Changes to a minibinder against a MEKHLA domain protein

The target, a MEKHLA domain protein from Oscillatoriales: MTNLNTDLWKKDAIIVHSQRLFDSFKHWTGETLIDANQSPEDIAQALFNADFVLVSAGTEEDNPIFNYGNRTALDLWEMSWEQFIQTPSSHSVHPEEVIQRQQTLDRVKTQGYTKNLRGFRQSRTGKQFLISDVTVWNVIDENGQYCGQAATYETWEFL

The starting binder, 85 residues long: QLSTALYFFLSFIGLSDEEVEERLLRIFDGLVDKDNPEYDEKREELKKIVEEFIEVKKAYKEGGGNEEINEAFKEIYKKLRKVLQ

Backbone model:
Amino acid sequence: MTNLNTDLWKKDAIIVHSQRLFDSFKHWTGETLIDANQSPEDIAQALFNADFVLVSAGTEEDNPIFNYGNRTALDLWEMSWEQFIQTPSSHSVHPEEVIQRQQTLDRVKTQGYTKNLRGFRQSRTGKQFLISDVTVWNVIDENGQYCGQAATYETWEFL
Amino acid sequence: QLSTALYFFLSFIGLSDEEVEERLLRIFDGLVDKDNPEYDEKREELKKIVEEFIEVKKAYKEGGGNEEINEAFKEIYKKLRKVLQ
Repeated sequence: MTNLNTDLWKKDAIIVHSQRLFDSFKHWTGETLIDANQSPEDIAQALFNADFVLVSAGTEEDNPIFNYGNRTALDLWEMSWEQFIQTPSSHSVHPEEVIQRQQTLDRVKTQGYTKNLRGFRQSRTGKQFLISDVTVWNVIDENGQYCGQAATYETWEFL
Repeated sequence: QLSTALYFFLSFIGLSDEEVEERLLRIFDGLVDKDNPEYDEKREELKKIVEEFIEVKKAYKEGGGNEEINEAFKEIYKKLRKVLQ
């Protein structure tokens, strides 16, 4: 991504959401996404610019729409931020895995998180890739209220 | 906007009937354990679902999408989700 939105992480709404991603990941897994000794703005910057993929989607019942993707995610899916946050999250999934993914997300909703997932994804231009060692978790807000699901991974292979 | 069911089935629109069956069987084999006591029943139900999908796919290709066809895909998707559990 080389456009004008390279400083998205400075927006107050993104800083708040980044903190939710960071805190909910720690809540469920006991681990941190990045170094824990940072201000909210520093956490937002570190997550957005991380070498790993970080994405989340909202609470829409049928087809949750992406509401966050860091720089690595946007580059991998070949989308601008504006394109990404209008994309239904199931549309990033290889069609053969749509049902399997829905079953997994339903289980995560009741269990809080799961790790070591694999899946086939496709970019906006149709490039297919395998993601692995994926962690998926429920995003919760400051009051413990469910506000969507997130995923993170460091490993992908183009097919 | 576009439902998950429609996204799933529209990815099959360009496939032959044989390719549709092959892909749905591959998905079934990946999700339903051969040791499942309902395996044979589920596999027979899948064959009915494949035939139902092929008929709706034909109607879609001949006349394009409309509310009735979109609802038919959604109903087929529900049946498929159930058989794959």

The site centred on a helical stretch of the target from H91 to D106, flanked by loop residues D62 and N63 and strand residue Q122. The binder's first helix faced target H91, P95 and V98, its second faced E96 and Q100, and its fourth faced I99, Q102 and D106. All structures and binding effects described here are computed predictions, not measurements. Each trial changed the parent, meaning the best design up to that point.

Trial 1 was Y77F, in the binder's fourth helix, where tyrosine rested on target I99 and hydrogen-bonded to Q102. The variant ranked lower. Phenylalanine kept the I99 contact but had no hydroxyl for Q102, a likely cost. Elsewhere, binder T4 gained contacts with target D62 and Q102, while binder F8 lost target P95.

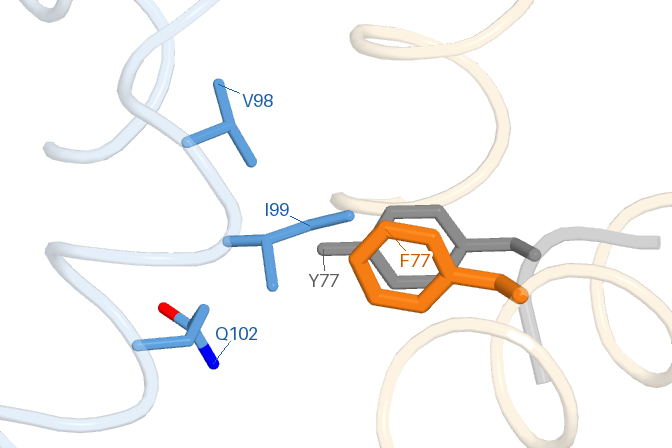
Y77F near target V98, I99 and Q102, with the old side chain gray, the new one orange and target residues blue. Throughout, dashed lines are the polar contacts of just the one model drawn; the discussion ignores those that don't recur across predictions.

Trial 2 combined L6E+E19Q+L31V+R81K. Binder L6 and E19 had no lasting contacts, L31 lay against target Q100, and R81 touched target Q102 and formed a salt bridge with D106. The set was predicted to be very harmful, and no reliable binding pose emerged. Shortening the side chains at 31 and 81 may have put their partners out of reach, but the changes could not be judged separately.

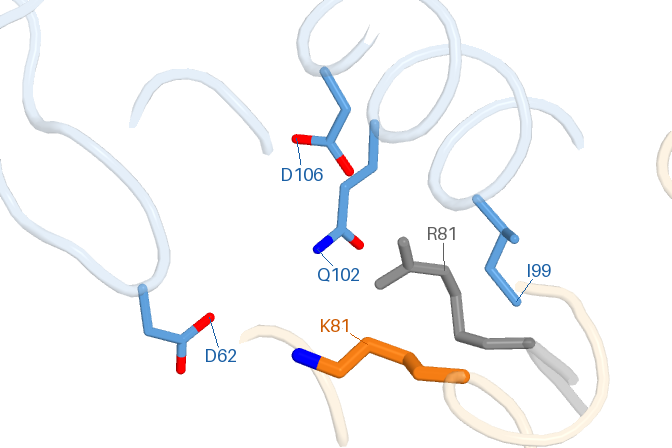
R81K near target D62, I99, Q102 and D106.

Trial 3, Q85L, replaced the binder's terminal glutamine, which only grazed target Q103. The variant ranked far lower and could not be placed with confidence. Leucine may suit this polar edge poorly, though so faint a contact does not explain so large a drop.

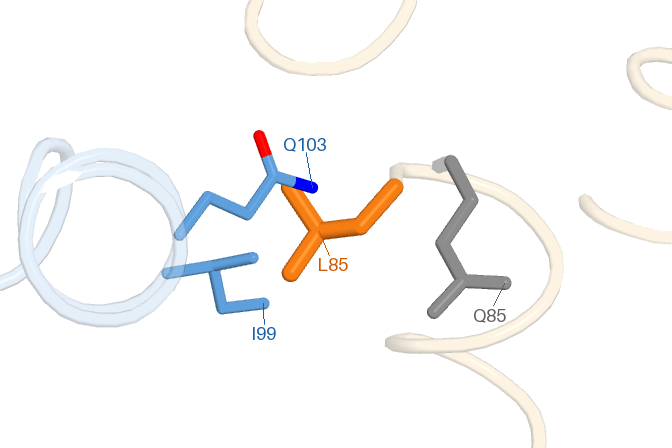
Q85L laid onto the parent's pose, near target I99 and Q103.

Trial 4 made T4I in the first helix, where threonine hydrogen-bonded to the backbone of target D62. The modelled interface improved, and this became the parent. Isoleucine nestled against target D62, N63, S90 and Q102. Its larger, nonpolar side chain probably filled the space well enough to outweigh losing the hydroxyl, since even polar residues offer carbon surfaces to pack against.

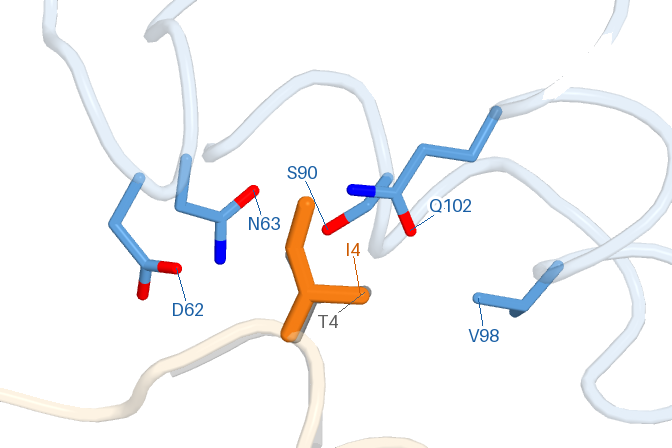
T4I among target D62, N63, S90, V98 and Q102.

Trial 5 joined I4S+Y7W+I27Y+L31N. Binder I4 had the contacts just described, I27 brushed target E96, and L31 met target Q100. Binder Y7 lay against target H91 and V98, hydrogen-bonding to Q122 and the backbone of H91 and V93. The variant ranked far lower, with no dependable pose. Serine presumably gave up packing, and tryptophan could hardly reproduce tyrosine's hydrogen bonds, but neither was tested alone.

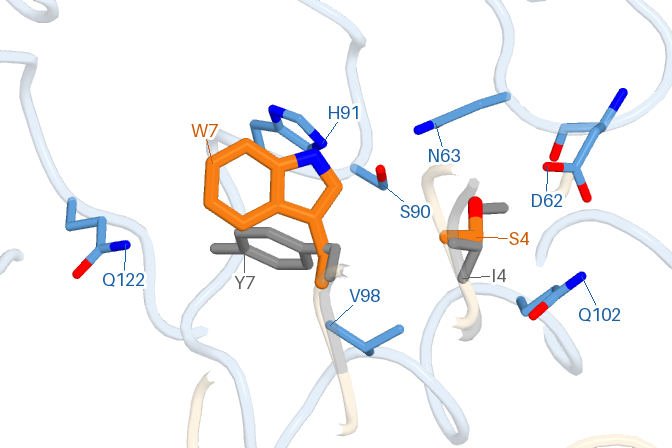
Y7W and I4S laid onto the parent's pose, near target D62, N63, S90, H91, V98, Q102 and Q122.

Trial 6 introduced G30R in the second helix, where glycine made no regular contact with the target. The change was predicted to be helpful and was carried forward. Arginine hydrogen-bonded to target Q100 and the backbone of E96. Its length likely let it reach polar partners from a previously unused position.

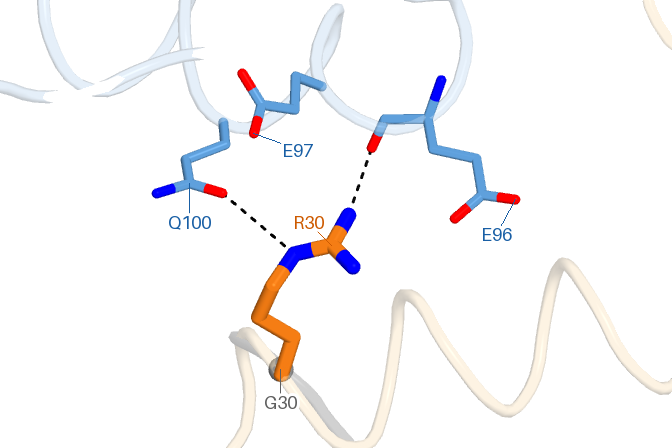
G30R near target E96, E97 and Q100.

In trial 7, R43K altered a third-helix residue that did not engage the target. It was predicted to be harmless but brought no gain, so the parent stayed. Lysine kept the positive charge and likewise found no partner.

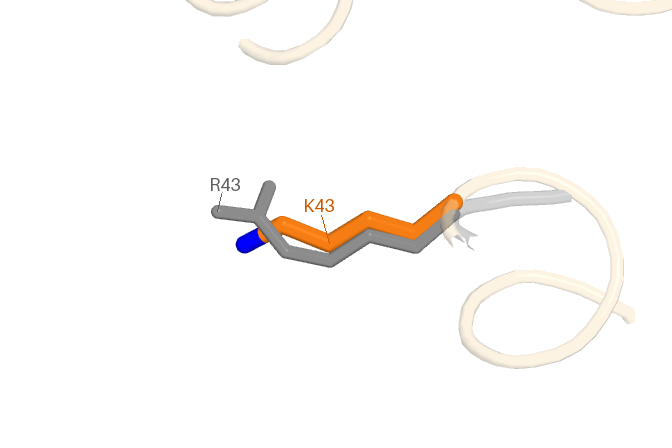
R43K, with no target residue close enough to draw.

Trial 8 tested A5S+R30I+V50I+R81K. Binder A5 and V50 had no persistent contacts, and R30 bonded to target E96 and Q100. Binder R81 now leaned on target I99 and Q102, hydrogen-bonded to Q102 and paired with D106. The modelled interface deteriorated sharply, leaving the pose uncertain. Isoleucine could not make R30's side-chain bonds, and R81K was again part of a large drop, though either remained only a suspect.

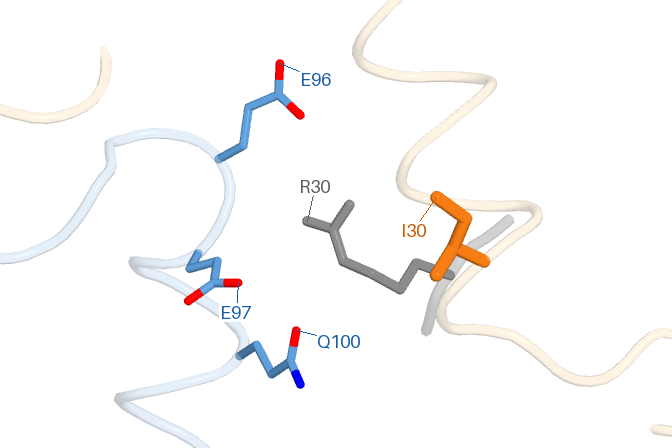
R30I laid onto the parent's pose, near target E96, E97 and Q100.

Trial 9 was Y77V, at the tyrosine that touched target I99 and Q102 and hydrogen-bonded to the latter. It was predicted to be very harmful, and no trustworthy pose was found. Phenylalanine had kept the pose at a smaller cost in an earlier parent, suggesting that the ring supplied important packing and the hydroxyl added to it. Valine offered neither and also favors helices less.

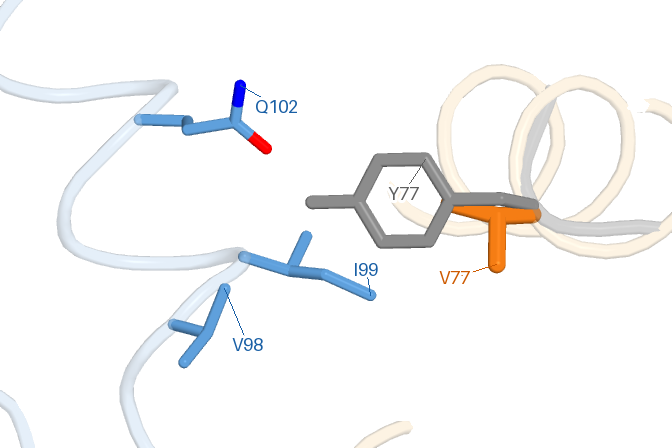
Y77V laid onto the parent's pose, near target V98, I99 and Q102.

Trial 10 brought together S3A+R30Y+R81M+L84M. Binder S3 skimmed target D62 and N63, while R30 and R81 had the contacts described in trial 8. Binder L84 sat against target I99 and made a backbone hydrogen bond to Q103. This variant ranked far lower, its placement unresolved. Removing both positive charges, including the partner of target D106, was a plausible cause that this combination could not establish.

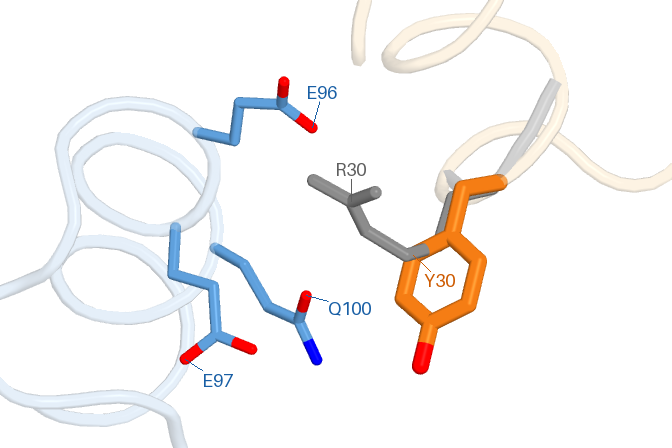
R30Y laid onto the parent's pose, near target E96, E97 and Q100.

Trial 11 made I76L at a fourth-helix position with no sustained target contact. It ranked level with the parent and was not kept. Leucine also stayed clear of the target, and the loss of binder L2's contact with target H91 had no evident cost.

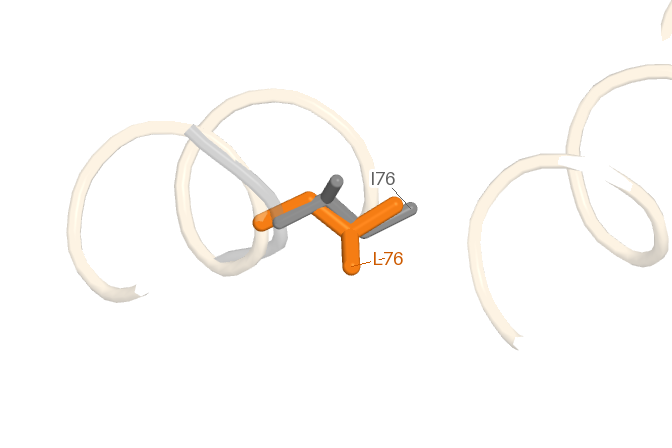
I76L, with no target residue within drawing distance.

Trial 12 combined L2M+L6E+S11G+L24F. Binder L2 touched target H91 and made a backbone hydrogen bond to N63, S11 rested on target P95, and L6 and L24 had no regular partners. The variant ranked higher and became the parent. M2 kept leucine's contacts, E6 and F24 added none, and G11 only grazed P95. Binder F12 now lay against target P95 and E96, while binder Y77 and R81 lost their hydrogen bonds to target Q102, and R81 its packing there. Removing the serine side chain may have let F12 approach, but no single change could be credited. The result did suggest that L6E alone had not caused the drop in trial 2.

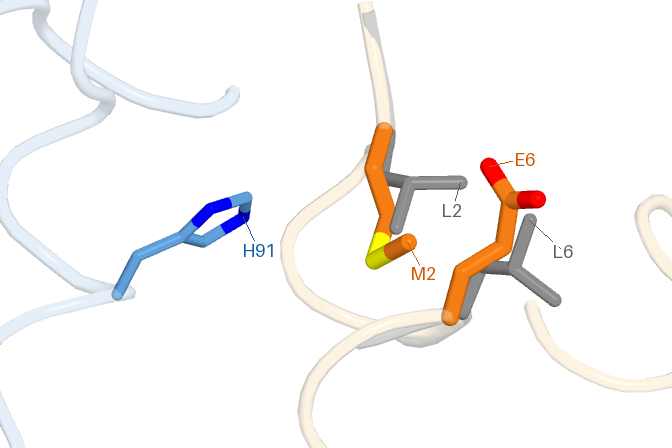
L2M and L6E, with target H91.

Trial 13, Q1N, shortened the binder's first residue, which lay against target P88. The modelled interface was essentially unchanged, and the parent stayed. Asparagine kept the contact, so the extra length apparently mattered little.

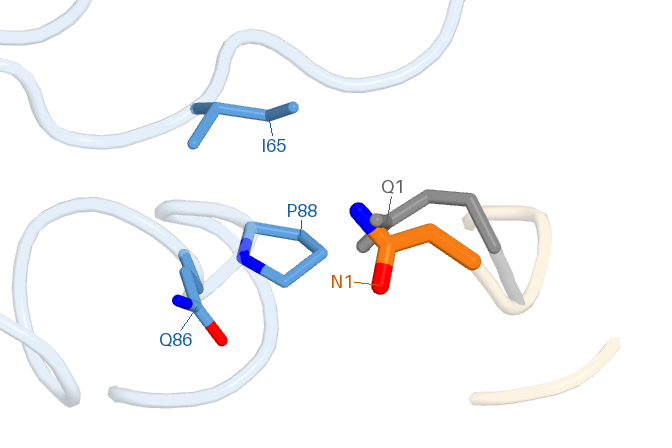
Q1N near target I65, Q86 and P88.

Trial 14 reversed a charge with E71K, at a fourth-helix position that did not engage the target. The change was predicted to be harmless, with no benefit, and was set aside. Lysine made no contact either, probably explaining the indifference to charge.

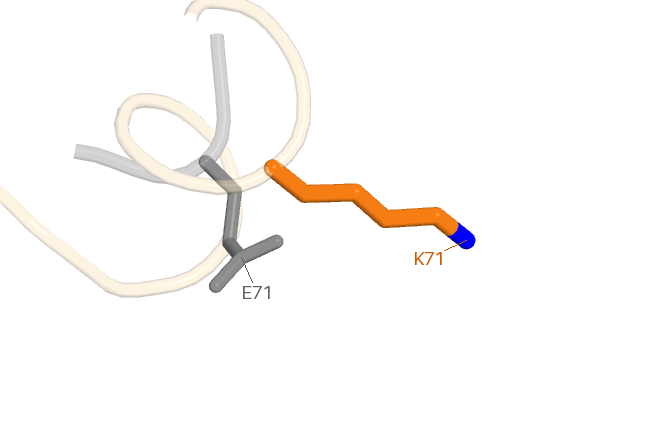
E71K, with no target residue near enough to show.

In trial 15, N66K replaced a binder loop residue with no lasting target partner. The ranking hardly moved, and the parent was retained. The longer, charged side chain still made no regular contact.

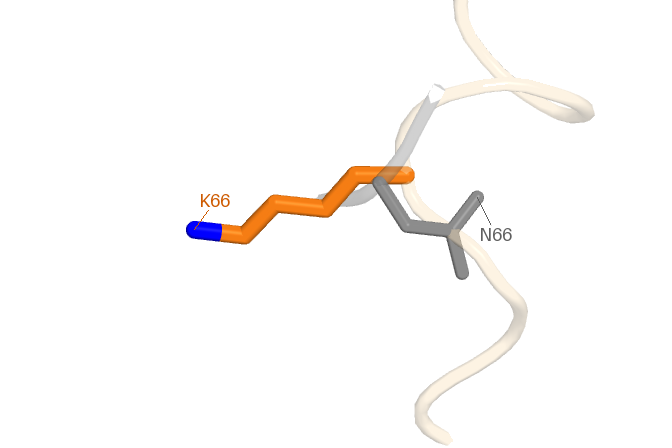
N66K, with no target residue in drawing range.

Trial 16 was L31Q, at the second-helix leucine lying against target Q100. The modelled interface deteriorated greatly, and the change was dropped. Glutamine only brushed target I99, Q100 and Q103, suggesting that a polar amide could not replace leucine's snug nonpolar packing. Changing this position may therefore also have contributed in trials 2 and 5.

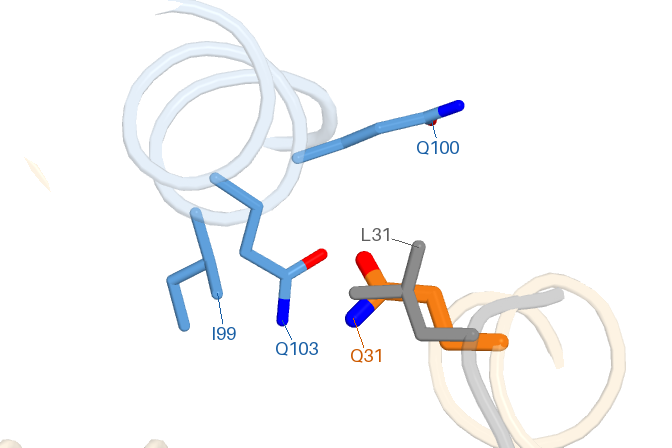
L31Q near target I99, Q100 and Q103.

The best design came from trial 12 and carried L2M+T4I+L6E+S11G+L24F+G30R. It ranked far higher than the start, with a confidently predicted interface.

Its sequence: QMSIAEYFFLGFIGLSDEEVEERFLRIFDRLVDKDNPEYDEKREELKKIVEEFIEVKKAYKEGGGNEEINEAFKEIYKKLRKVLQ

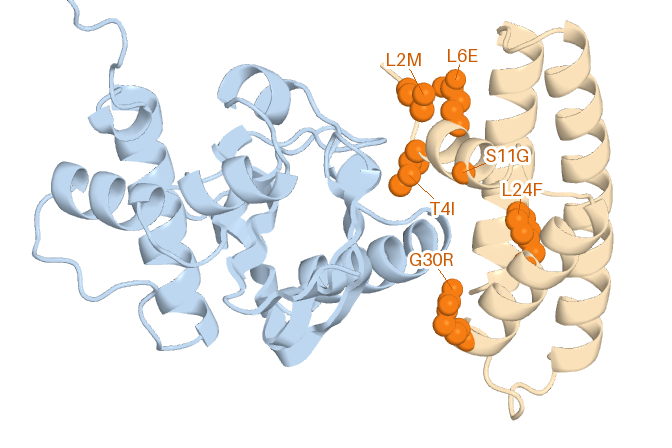
The final complex, with the target pale blue, the binder pale orange and side chains that differ from the start as orange spheres.

The predictions favor a nonpolar centre with polar anchors around it. Binder F8, Y77, L80 and L84 surrounded target I99, and F8 and F12 covered target P95. Single changes supported isoleucine over threonine at binder position 4, leucine over glutamine at 31, and tyrosine over phenylalanine or valine at 77. Binder Y7 supplied a ring for target H91 and V98, plus hydrogen bonds to Q122 and the nearby backbone, though it was never changed alone.

Around this centre, the predictions favor positive side chains facing the target's acids: binder R23 and R26 for E96, and R81 for D106. Every variant replacing R81 ranked far lower, always alongside other changes. Arginine at binder position 30 also helped, although its hydrogen bonds were not among the final model's contacts. The changes to avoid are a small residue at binder position 77, a polar one at 31 and leucine at 85, while those tried at 1, 43, 66, 71 and 76 made little predicted difference.